# Antibody Fv design against a PRC-barrel domain-containing protein

The target was a PRC-barrel domain-containing protein from an uncultured Solirubrobacteraceae bacterium.

Target sequence: MSDFFMFNETIGKRVEEKDDLEGYEVHARDGKVGTVMDVCDRPGESFIVVDTGRWLLSKKVVLPAGVLERVDHDADRIYVDRSRDEIKGAPAFDESFYRKPEYHEELKRHYTEA

Starting heavy and light chains, each numbered sequentially: VH: DVQLQESGPSLVKPSQTLSLTCSVTGDFDPDDAWSWIRKFPGNRLEYMGYVQSDGSTNYNPSLKSRISITRDTSKNQYYLDLNSVTTEDTATYYCANDYLEYWGQGTLVTVSA VL: DIVLTQSPATLSVTPGNSVSLSCRASQSVLKILHWYQQKSHESPRLLIKYASVRHSGIPSRFSGSGSGTDFTLSINSVETEDFGMYFCQQSSDLIYTFGGGTKLEIK

Folding the sequences together gives this model.
Amino acid sequence: MSDFFMFNETIGKRVEEKDDLEGYEVHARDGKVGTVMDVCDRPGESFIVVDTGRWLLSKKVVLPAGVLERVDHDADRIYVDRSRDEIKGAPAFDESFYRKPEYHEELKRHYTEA
Amino acid sequence: DVQLQESGPSLVKPSQTLSLTCSVTGDFDPDDAWSWIRKFPGNRLEYMGYVQSDGSTNYNPSLKSRISITRDTSKNQYYLDLNSVTTEDTATYYCANDYLEYWGQGTLVTVSA
Amino acid sequence: DIVLTQSPATLSVTPGNSVSLSCRASQSVLKILHWYQQKSHESPRLLIKYASVRHSGIPSRFSGSGSGTDFTLSINSVETEDFGMYFCQQSSDLIYTFGGGTKLEIK
């Protein structure tokens, strides 16, 4: 189990206040990333999948629970504490691999190595 | 809020170029991509393509090299050119934002001799 | 291209009854499937985004479900203002595609 794939207590409560965060806009520190298309909320396996639109050629990205900074239910927004460049440089999304532990460990290394 | 409005001729002769303008106003993200969609008689919708903020484009392969989508960021205008039209290009043309949440009112273009 | 097949092509209903509209994708679009309503002489109106999320201002009688290749739009207690065309649309690929539509008409 990885703490990086667990919502902290504050974020976890915000996530539990709604049945679904799909459709929320996702904002990095320096701009919009995309729109939430799926939420996995299991201890040690919590993450969101984001549709990036044209920004990353209609690619999807996985954002581990540990990068979520704030959830705003009034604006239907999620803020993450990373830049767009950091997200663009993350290990690429793959439809057959994105749930695999090996991929999650790659994401953890990417987002936790300063 | 975002408002989109299509403008251009309503009648075009076969073999000519169909040229339309989309004007965007309101509170929009300047990094958005902008799309053109058309609706044929008989209610079939076809996504034509889009232009991104950096000017890059992607087009429906069904339109091959006949289509060009361009932009003028200083005017917040986005342009559709469709070359060598035939009567099969008769449709209502819409512009929309990247997520197809905001659509223009649509403009009917008839291709007829 | 990802082909979206809608069924039925036409659905006749008495107001007050409930209906379900089907959309099938030729390959998985995960949850990146949206539903639109279009009435005569109007632009398409976004109803449901990401398979199940109602767009702002859409009445609660509209709901969506599905993932992967099979999707359903449900309308509980159809009202007279609901008659018109319904389209599904995917944005999982760079070139979006639409279903052929379902016409909802009064019985």
């Amino acid at each position: 189990m990885s703490d990086f794939f667990m919502f902290n207590e504050t974020i976890g409560k915000r996530v539990e206040e709604k049945d679904d965060l799909e459709g929320y806009e996702v904002h990095a520190r320096d701009g919009k990333v995309g729109t939430v298309m799926d939420v996995c909320d299991r201890p040690g396996e919590s993450f969101i999948v984001v549709d990036t639109g044209r920004w990353l050629l209609s690619k999807k990205v996985v954002l581990p629970a540990g990068v979520l900074e704030r959830v705003d239910h009034d604006a239907d927004r999620i803020y993450v504490d990373r830049s767009r460049d950091e997200i663009k440089g993350a290990p690429a999304f793959d439809e057959s691999f994105y749930r695999k532990p090996e991929y999650h460990e790659e994401l953890k290394r990417h987002y936790t190595e300063a | 809020d975002v408002q989109l409005q299509e403008s251009g001729p309503s009648l075009v002769k076969p073999s000519q170029t169909l040229s339309l303008t989309c004007s965007v106003t309101g509170d929009f993200d300047p990094d958005d991509a902008w799309s053109w969609i058309r609706k044929f008689p008989g209610n079939r919708l076809e996504y034509m393509g889009y232009v991104q903020s950096d000017g890059s484009t992607n087009y429906n392969p069904s339109l091959k090299s006949r289509i060009s989508i361009t932009r003028d960021t200083s005017k917040n205008q986005y342009y559709l050119d469709l070359n060598s039209v035939t009567t099969e290009d008769t449709a209502t043309y819409y512009c929309a934002n990247d997520y197809l949440e905001y659509w223009g009112q649509g403009t009917l273009v008839t291709v007829s001799a | 291209d990802i082909v979206l097949t809608q069924s039925p092509a036409t659905l006749s209903v008495t107001p007050g009854n409930s209906v379900s509209l089907s959309c099938r994708a030729s390959q998985s679009v995960l949850k990146i499937l949206h539903w639109y309503q279009q009435k005569s002489h109007e632009s398409p109106r976004l109803l449901i985004k990401y398979a199940s999320v109602r767009h702002s201002g859409i009445p609660s009688r509209f709901s969506g479900s599905g993932s992967g290749t099979d999707f359903t739009l449900s309308i509980n207690s159809v009202e007279t203002e609901d008659f018109g065309m319904y389209f599904c649309q995917q944005s999982s690929d760079l070139i979006y595609t639409f279903g052929g539509g379902t016409k909802l008409e009064i019985k």

All structures and outcomes here were computed, and none was confirmed by experiment.

## 1. Light Y96L

Light Y96, in CDR-L3, had no assignable contacts because the starting design could not be placed reliably on the target. When Y96L was applied, predicted binding weakened. The variant could not be placed either, leaving the loss unexplained, and the starting design remained the parent.

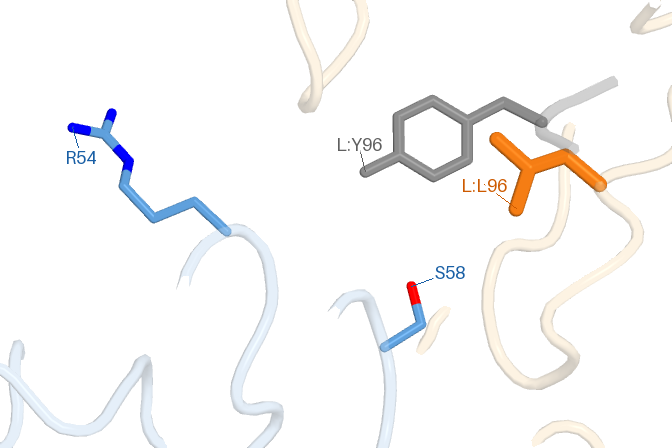
Light Y96L near target R54 and S58, with the old side chain gray, the new one orange and target residues blue. Dashes in these pictures mark polar contacts in a single prediction; a bond that most other predictions lack is treated as absent in the text.

## 2. Light S91G

Light S91, also in CDR-L3, likewise had no defined partner. In silico, S91G raised affinity, and the variant became the parent. The complex now had a defined pose, with the light G91 backbone hydrogen-bonded to target K59. Glycine may have given the loop the room or flexibility to make that bond.

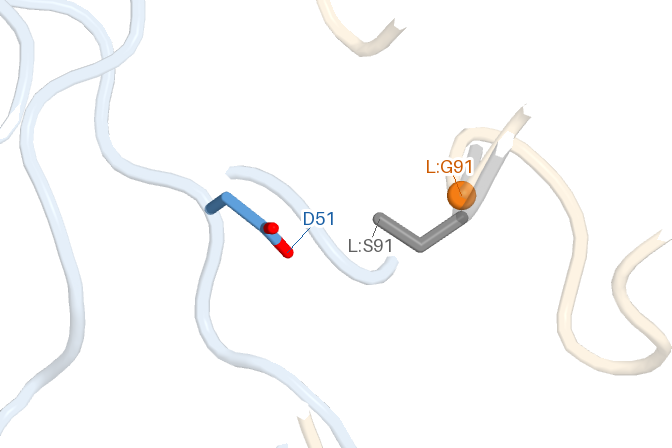
Light S91G near target D51.

## 3. Heavy Y50E, light S92D and light Y96S

Heavy Y50 in CDR-H2 lay against target R54, light Y96 packed and hydrogen-bonded with the same arginine, and the light S92 backbone bonded to target K60. The thing to know about these edits is that together they weakened the predicted interaction, so they were dropped. The pose became uncertain. Losing both aromatic rings beside the arginine was a plausible cause, though no edit was isolated.

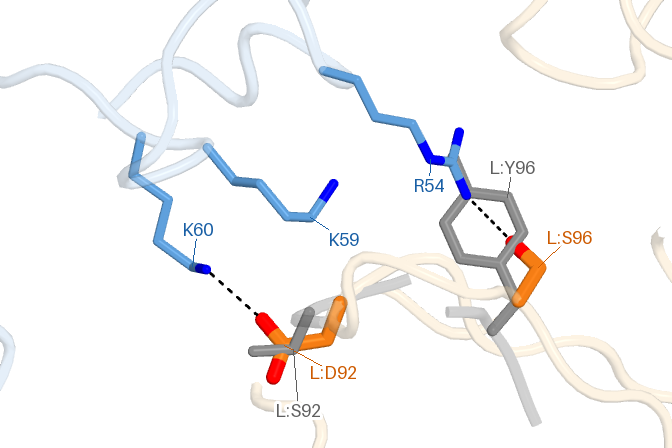
Light S92D and Y96S with target R54, K59 and K60.

## 4. Light K31R, L94F and Y96V

Light K31 in CDR-L1 formed salt bridges with target E22 and D38. Light L94 rested on target L57 and K59 and bonded through its backbone to target R54, which light Y96 also held. Scoring the trio suggested much poorer binding, and the parent stayed. No reliable pose remained. Valine could not supply tyrosine's hydrogen bond, but either of the other edits may have contributed.

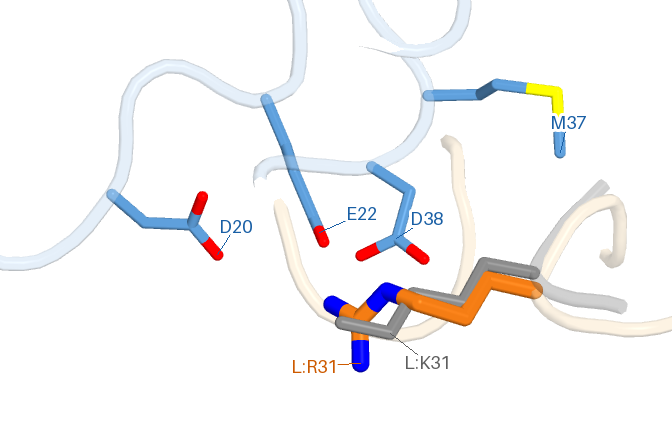
Light K31R, laid onto the parent's pose, with target D20, E22, M37 and D38.

## 5. Heavy S53P and light S92L

Heavy S53 in CDR-H2 had no consistent target contact, while the light S92 backbone bonded to target K60. When both edits were applied, predicted binding weakened sharply, and neither was kept. The model could not settle on a pose. Proline may have distorted CDR-H2, or leucine may have fitted poorly beside the target lysine.

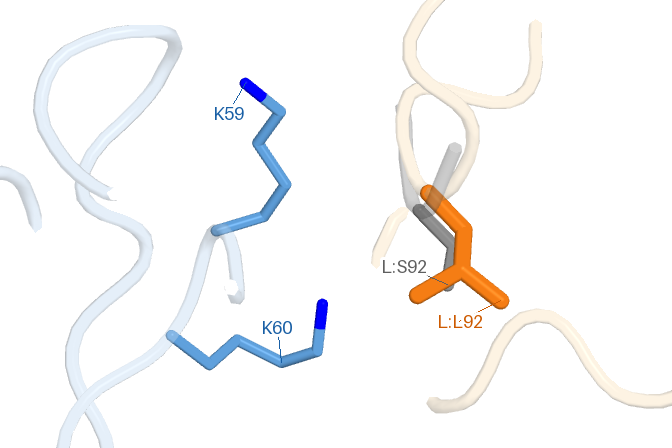
Light S92L with target K59 and K60.

## 6. Light Y96E

Light Y96 packed against target R54 and hydrogen-bonded to it. In silico, Y96E raised affinity, giving a new parent. The glutamate kept the packing and formed salt bridges with target R54 and K59. Heavy Y47 also gained packing on that arginine, and heavy D98 a backbone hydrogen bond. An acid probably suited this basic loop better than the neutral residues tried.

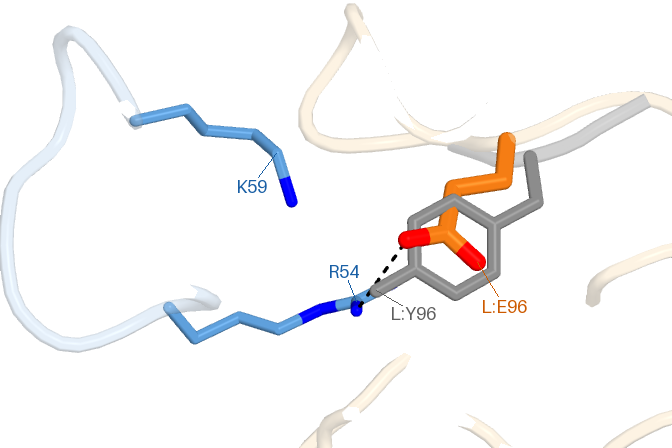
Light Y96E with target R54 and K59.

## 7. Heavy Y99I and light L30G

Heavy Y99 in CDR-H3 hydrogen-bonded to the backbone of target D51 and G53, and light L30 in CDR-L1 packed against target M37, K60 and E95. The thing to know about this pair is that it greatly weakened the modelled interaction, so it was discarded. The pose was no longer dependable. Removing a hydroxyl and a nonpolar side chain probably loosened separate anchors, in unknown proportion.

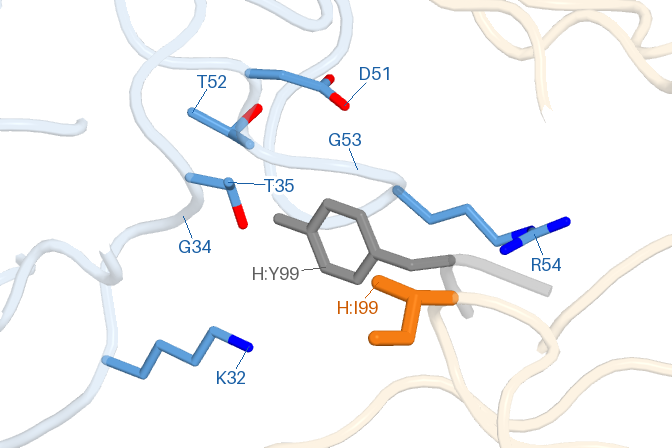
Heavy Y99I with target residues including T35, D51 and G53.

## 8. Light S52K and L94W

Light S52 in CDR-L2 grazed target E22. Light L94 packed against target R54, L57 and K59, with a backbone bond to the arginine. Scoring the pair suggested better binding, and both were carried forward.

Light K52 only brushed target D20 and E22, while light W94 kept the backbone bond but packed only on target L57. Heavy Y99 gained packing on target T35, and heavy D98 lost its salt bridge and backbone bond to target R54. These contacts did not clearly explain the gain, though lysine near the acidic patch may have helped.

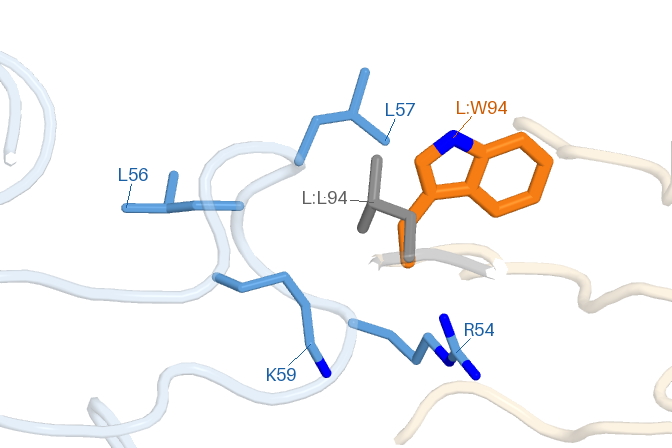
Light L94W with target R54, L56, L57 and K59.

## 9. Heavy D98Y and light E96G

Heavy D98 in CDR-H3 packed against target G53 and R54 and bonded to the arginine's backbone. Light E96 formed salt bridges with target R54 and K59. When both were replaced, predicted binding fell steeply, and the parent was retained. No trustworthy pose emerged, probably because the basic loop had lost both acidic neighbors at once.

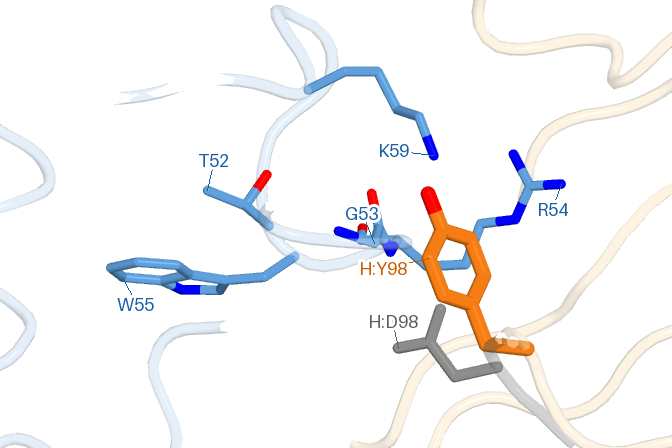
Heavy D98Y, laid onto the parent's pose, with target residues including G53, R54 and K59.

## 10. Heavy N58Y, D98G and Y99L

Heavy N58 in CDR-H2 skimmed target L57, and heavy D98 held target G53 and R54. Heavy Y99 lay across target G34, T35, D51 and G53, bonding to the backbone of the last two. In silico, these edits lowered affinity greatly and were dropped. The placement became uncertain. Stripping CDR-H3 of its side-chain hydrogen bonds was a likely cause, although N58Y could not be excluded.

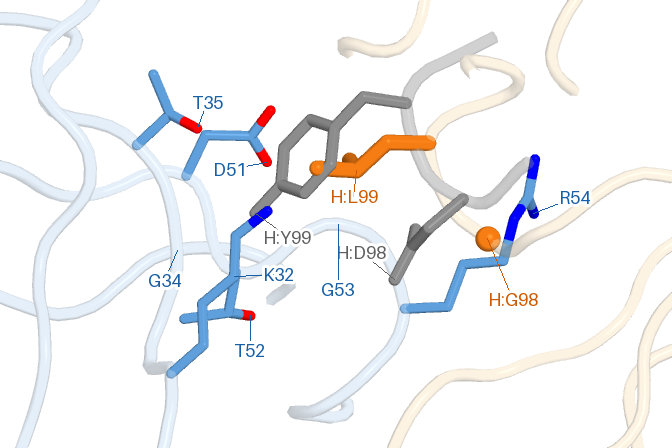
Heavy Y99L and D98G with target residues including T35, D51, G53 and R54.

## 11. Light E96D

Light E96 packed on target R54 and paired with both it and target K59. The thing to know about E96D is that it left the predicted interaction about the same, so the parent stayed. Aspartate kept only the salt bridge to target R54. Heavy D98 regained its own bridge there, while heavy Y99 lost packing on target T35. Charge apparently mattered more than reach.

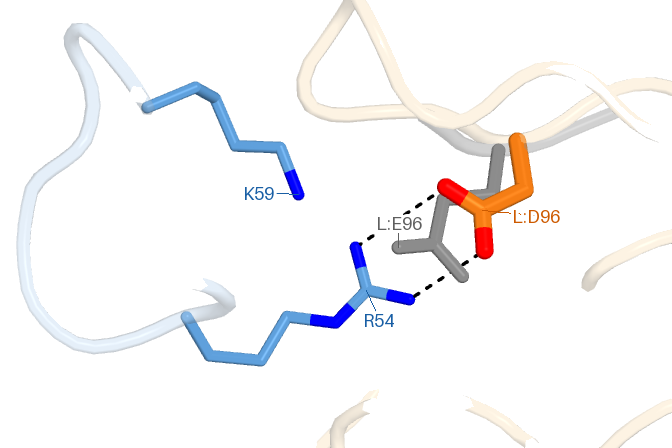
Light E96D with target R54 and K59.

## 12. Light S28A

Light S28 in CDR-L1 hydrogen-bonded to target E95. Scoring S28A suggested much poorer binding, and serine was kept. Alanine made no lasting contact. Light G91 also lost its bond to target K59, light W94 came off target L57, and heavy Y99 traded packing on target T35 for T52. The hydroxyl may have helped seat the wider interface.

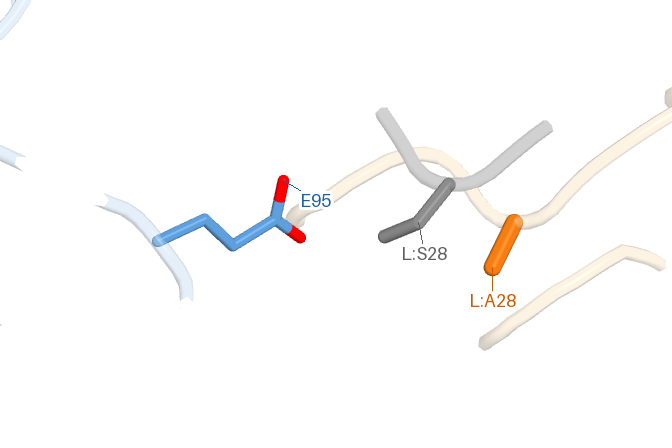
Light S28A with target E95.

## 13. Heavy Y99L and light S92N

Heavy Y99 covered target G34, T35, D51 and G53 with packing and hydrogen bonds, and light S92 bonded to target K60 through both backbone and side chain. When the pair was applied, predicted binding weakened, and it was set aside.

Light N92 preserved serine's bonds, but heavy L99 made only glancing contacts. Light Y50 and W94 lost packing on target G23 and L57, respectively. The missing tyrosine looked the likelier cause, but was not tested alone.

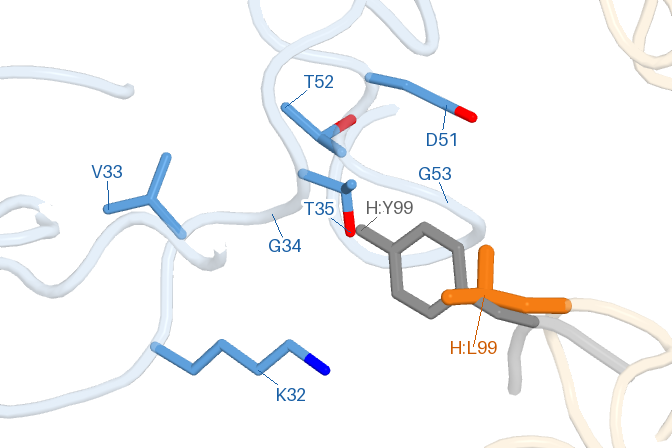
Heavy Y99L with target residues including G34, T35, D51 and G53.

## 14. Light S92N and D93E

Light S92 bonded to target K60, while its CDR-L3 neighbor D93 only grazed target K59. In silico, the edits lowered affinity and were not kept. Light N92 again preserved the bonds, and light E93 brushed target S58.

Heavy Q52 and D98 lost their bonds to the target R54 backbone, and heavy D98 came off target G53. New contacts, heavy D98 with the target R54 side chain and heavy Y99 with target K32, apparently did not compensate.

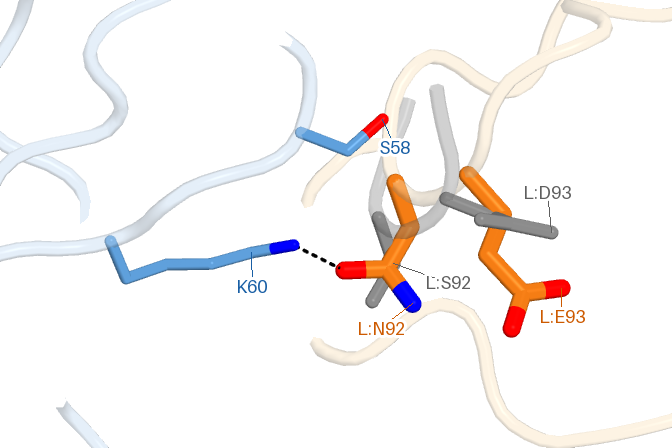
Light S92N and D93E with target S58 and K60.

## 15. Light W94L and E96D

Light W94 packed on target L57 and bonded through its backbone to target R54, while light E96 paired with target R54 and K59. The thing to know about these edits is that they strengthened the predicted interaction, making this variant the parent.

Light L94 kept tryptophan's contacts and added packing on target K59. Light D96 bridged only to target R54, which gained packing from heavy Q52 and a salt bridge and backbone bond from heavy D98. Packing on target T35 by heavy Y99 and on target G23 by light Y50 was lost. Since E96D alone had been neutral, the return to leucine probably drove the gain, perhaps aided by the shorter acid.

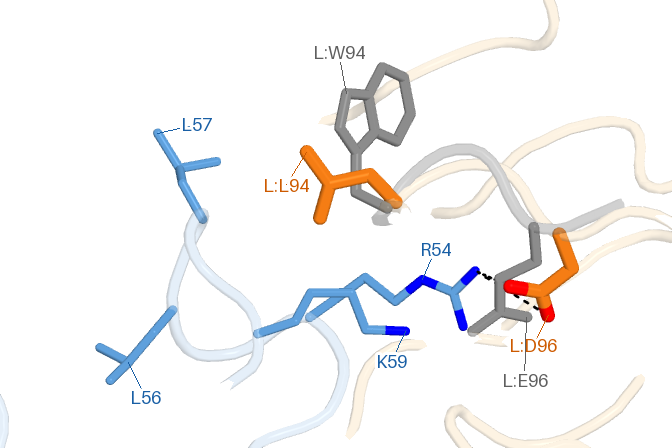
Light W94L and E96D with target R54, L56, L57 and K59.

## 16. Light I32R

Light I32 in CDR-L1 packed against target M37 and K60. Scoring I32R suggested far poorer binding, so isoleucine stayed. The variant had no reliable pose. A long, positive side chain probably fitted badly against methionine and repelled the neighboring lysine.

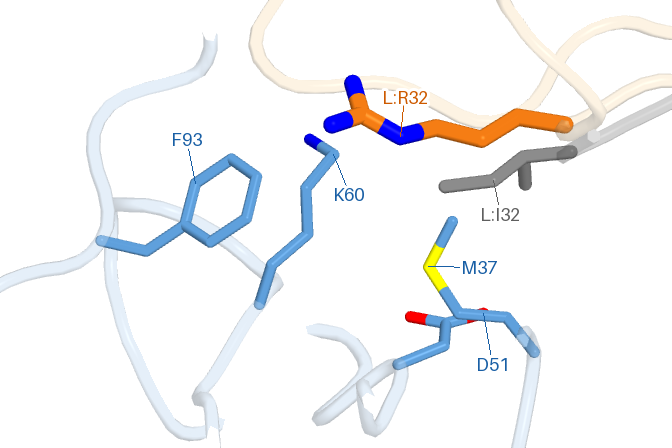
Light I32R, laid onto the parent's pose, with target M37, D51, K60 and F93.

## 17. Heavy Q52N, light H55E and light D93T

Heavy Q52 in CDR-H2 packed on target R54 and bonded to its backbone. Light H55 in CDR-L2 had no regular partner, and light D93 skimmed target R54 and K59. When all three edits were applied, predicted binding strengthened, and they were kept. Each new residue reproduced its predecessor's contacts, or lack of them, so the gain was unexplained and could not be assigned to one edit.

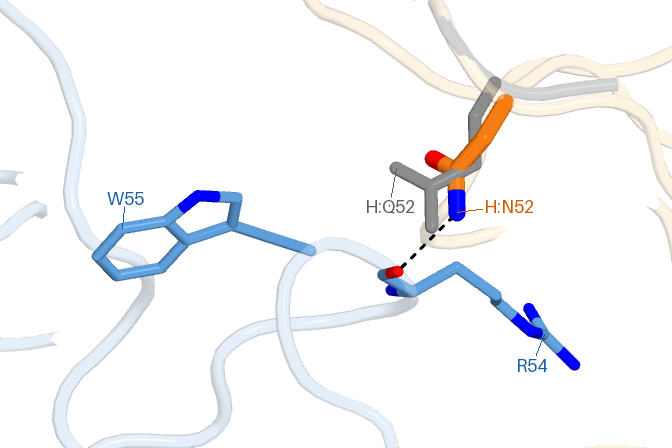
Heavy Q52N with target R54 and W55.

## What the predictions favored

Variant 17 was the best design, with a confidently modelled interface and far better predicted binding than the start. It carried heavy Q52N and light S52K, H55E, S91G, D93T and Y96D.

Final sequences: VH: DVQLQESGPSLVKPSQTLSLTCSVTGDFDPDDAWSWIRKFPGNRLEYMGYVNSDGSTNYNPSLKSRISITRDTSKNQYYLDLNSVTTEDTATYYCANDYLEYWGQGTLVTVSA VL: DIVLTQSPATLSVTPGNSVSLSCRASQSVLKILHWYQQKSHESPRLLIKYAKVRESGIPSRFSGSGSGTDFTLSINSVETEDFGMYFCQQGSTLIDTFGGGTKLEIK

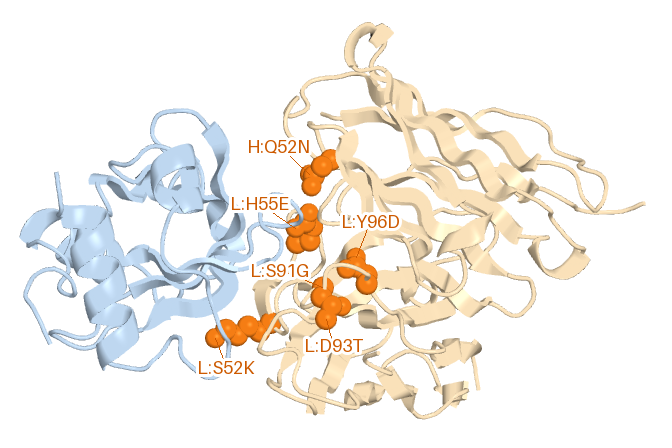
The final complex, with the target pale blue, the binder pale orange and side chains differing from the start as orange spheres.

The predictions centered on target R54. They favored acids at light 96 and heavy 98 beside it, with heavy Y47, Y50 and N52 supplying packing and hydrogen bonds. Heavy 99 appeared to need tyrosine to bond to the target backbone from D51 to G53. In CDR-L3, the models favored glycine at light 91, serine at 92 and probably leucine at 94, engaging target L57, K59 and K60.

Around target M37, they favored nonpolar light L30 and I32, alongside light Y50, which also bonded to target D51. Light K31 and K52 complemented the acidic target residues D20, E22 and D38. Light S28 was worth keeping, although its bond to target E95 was not evident in the final model.

The clearest edits to avoid were arginine at light 32 and alanine at light 28. Combinations that removed heavy Y99 or the acids around target R54 also consistently lowered predicted binding.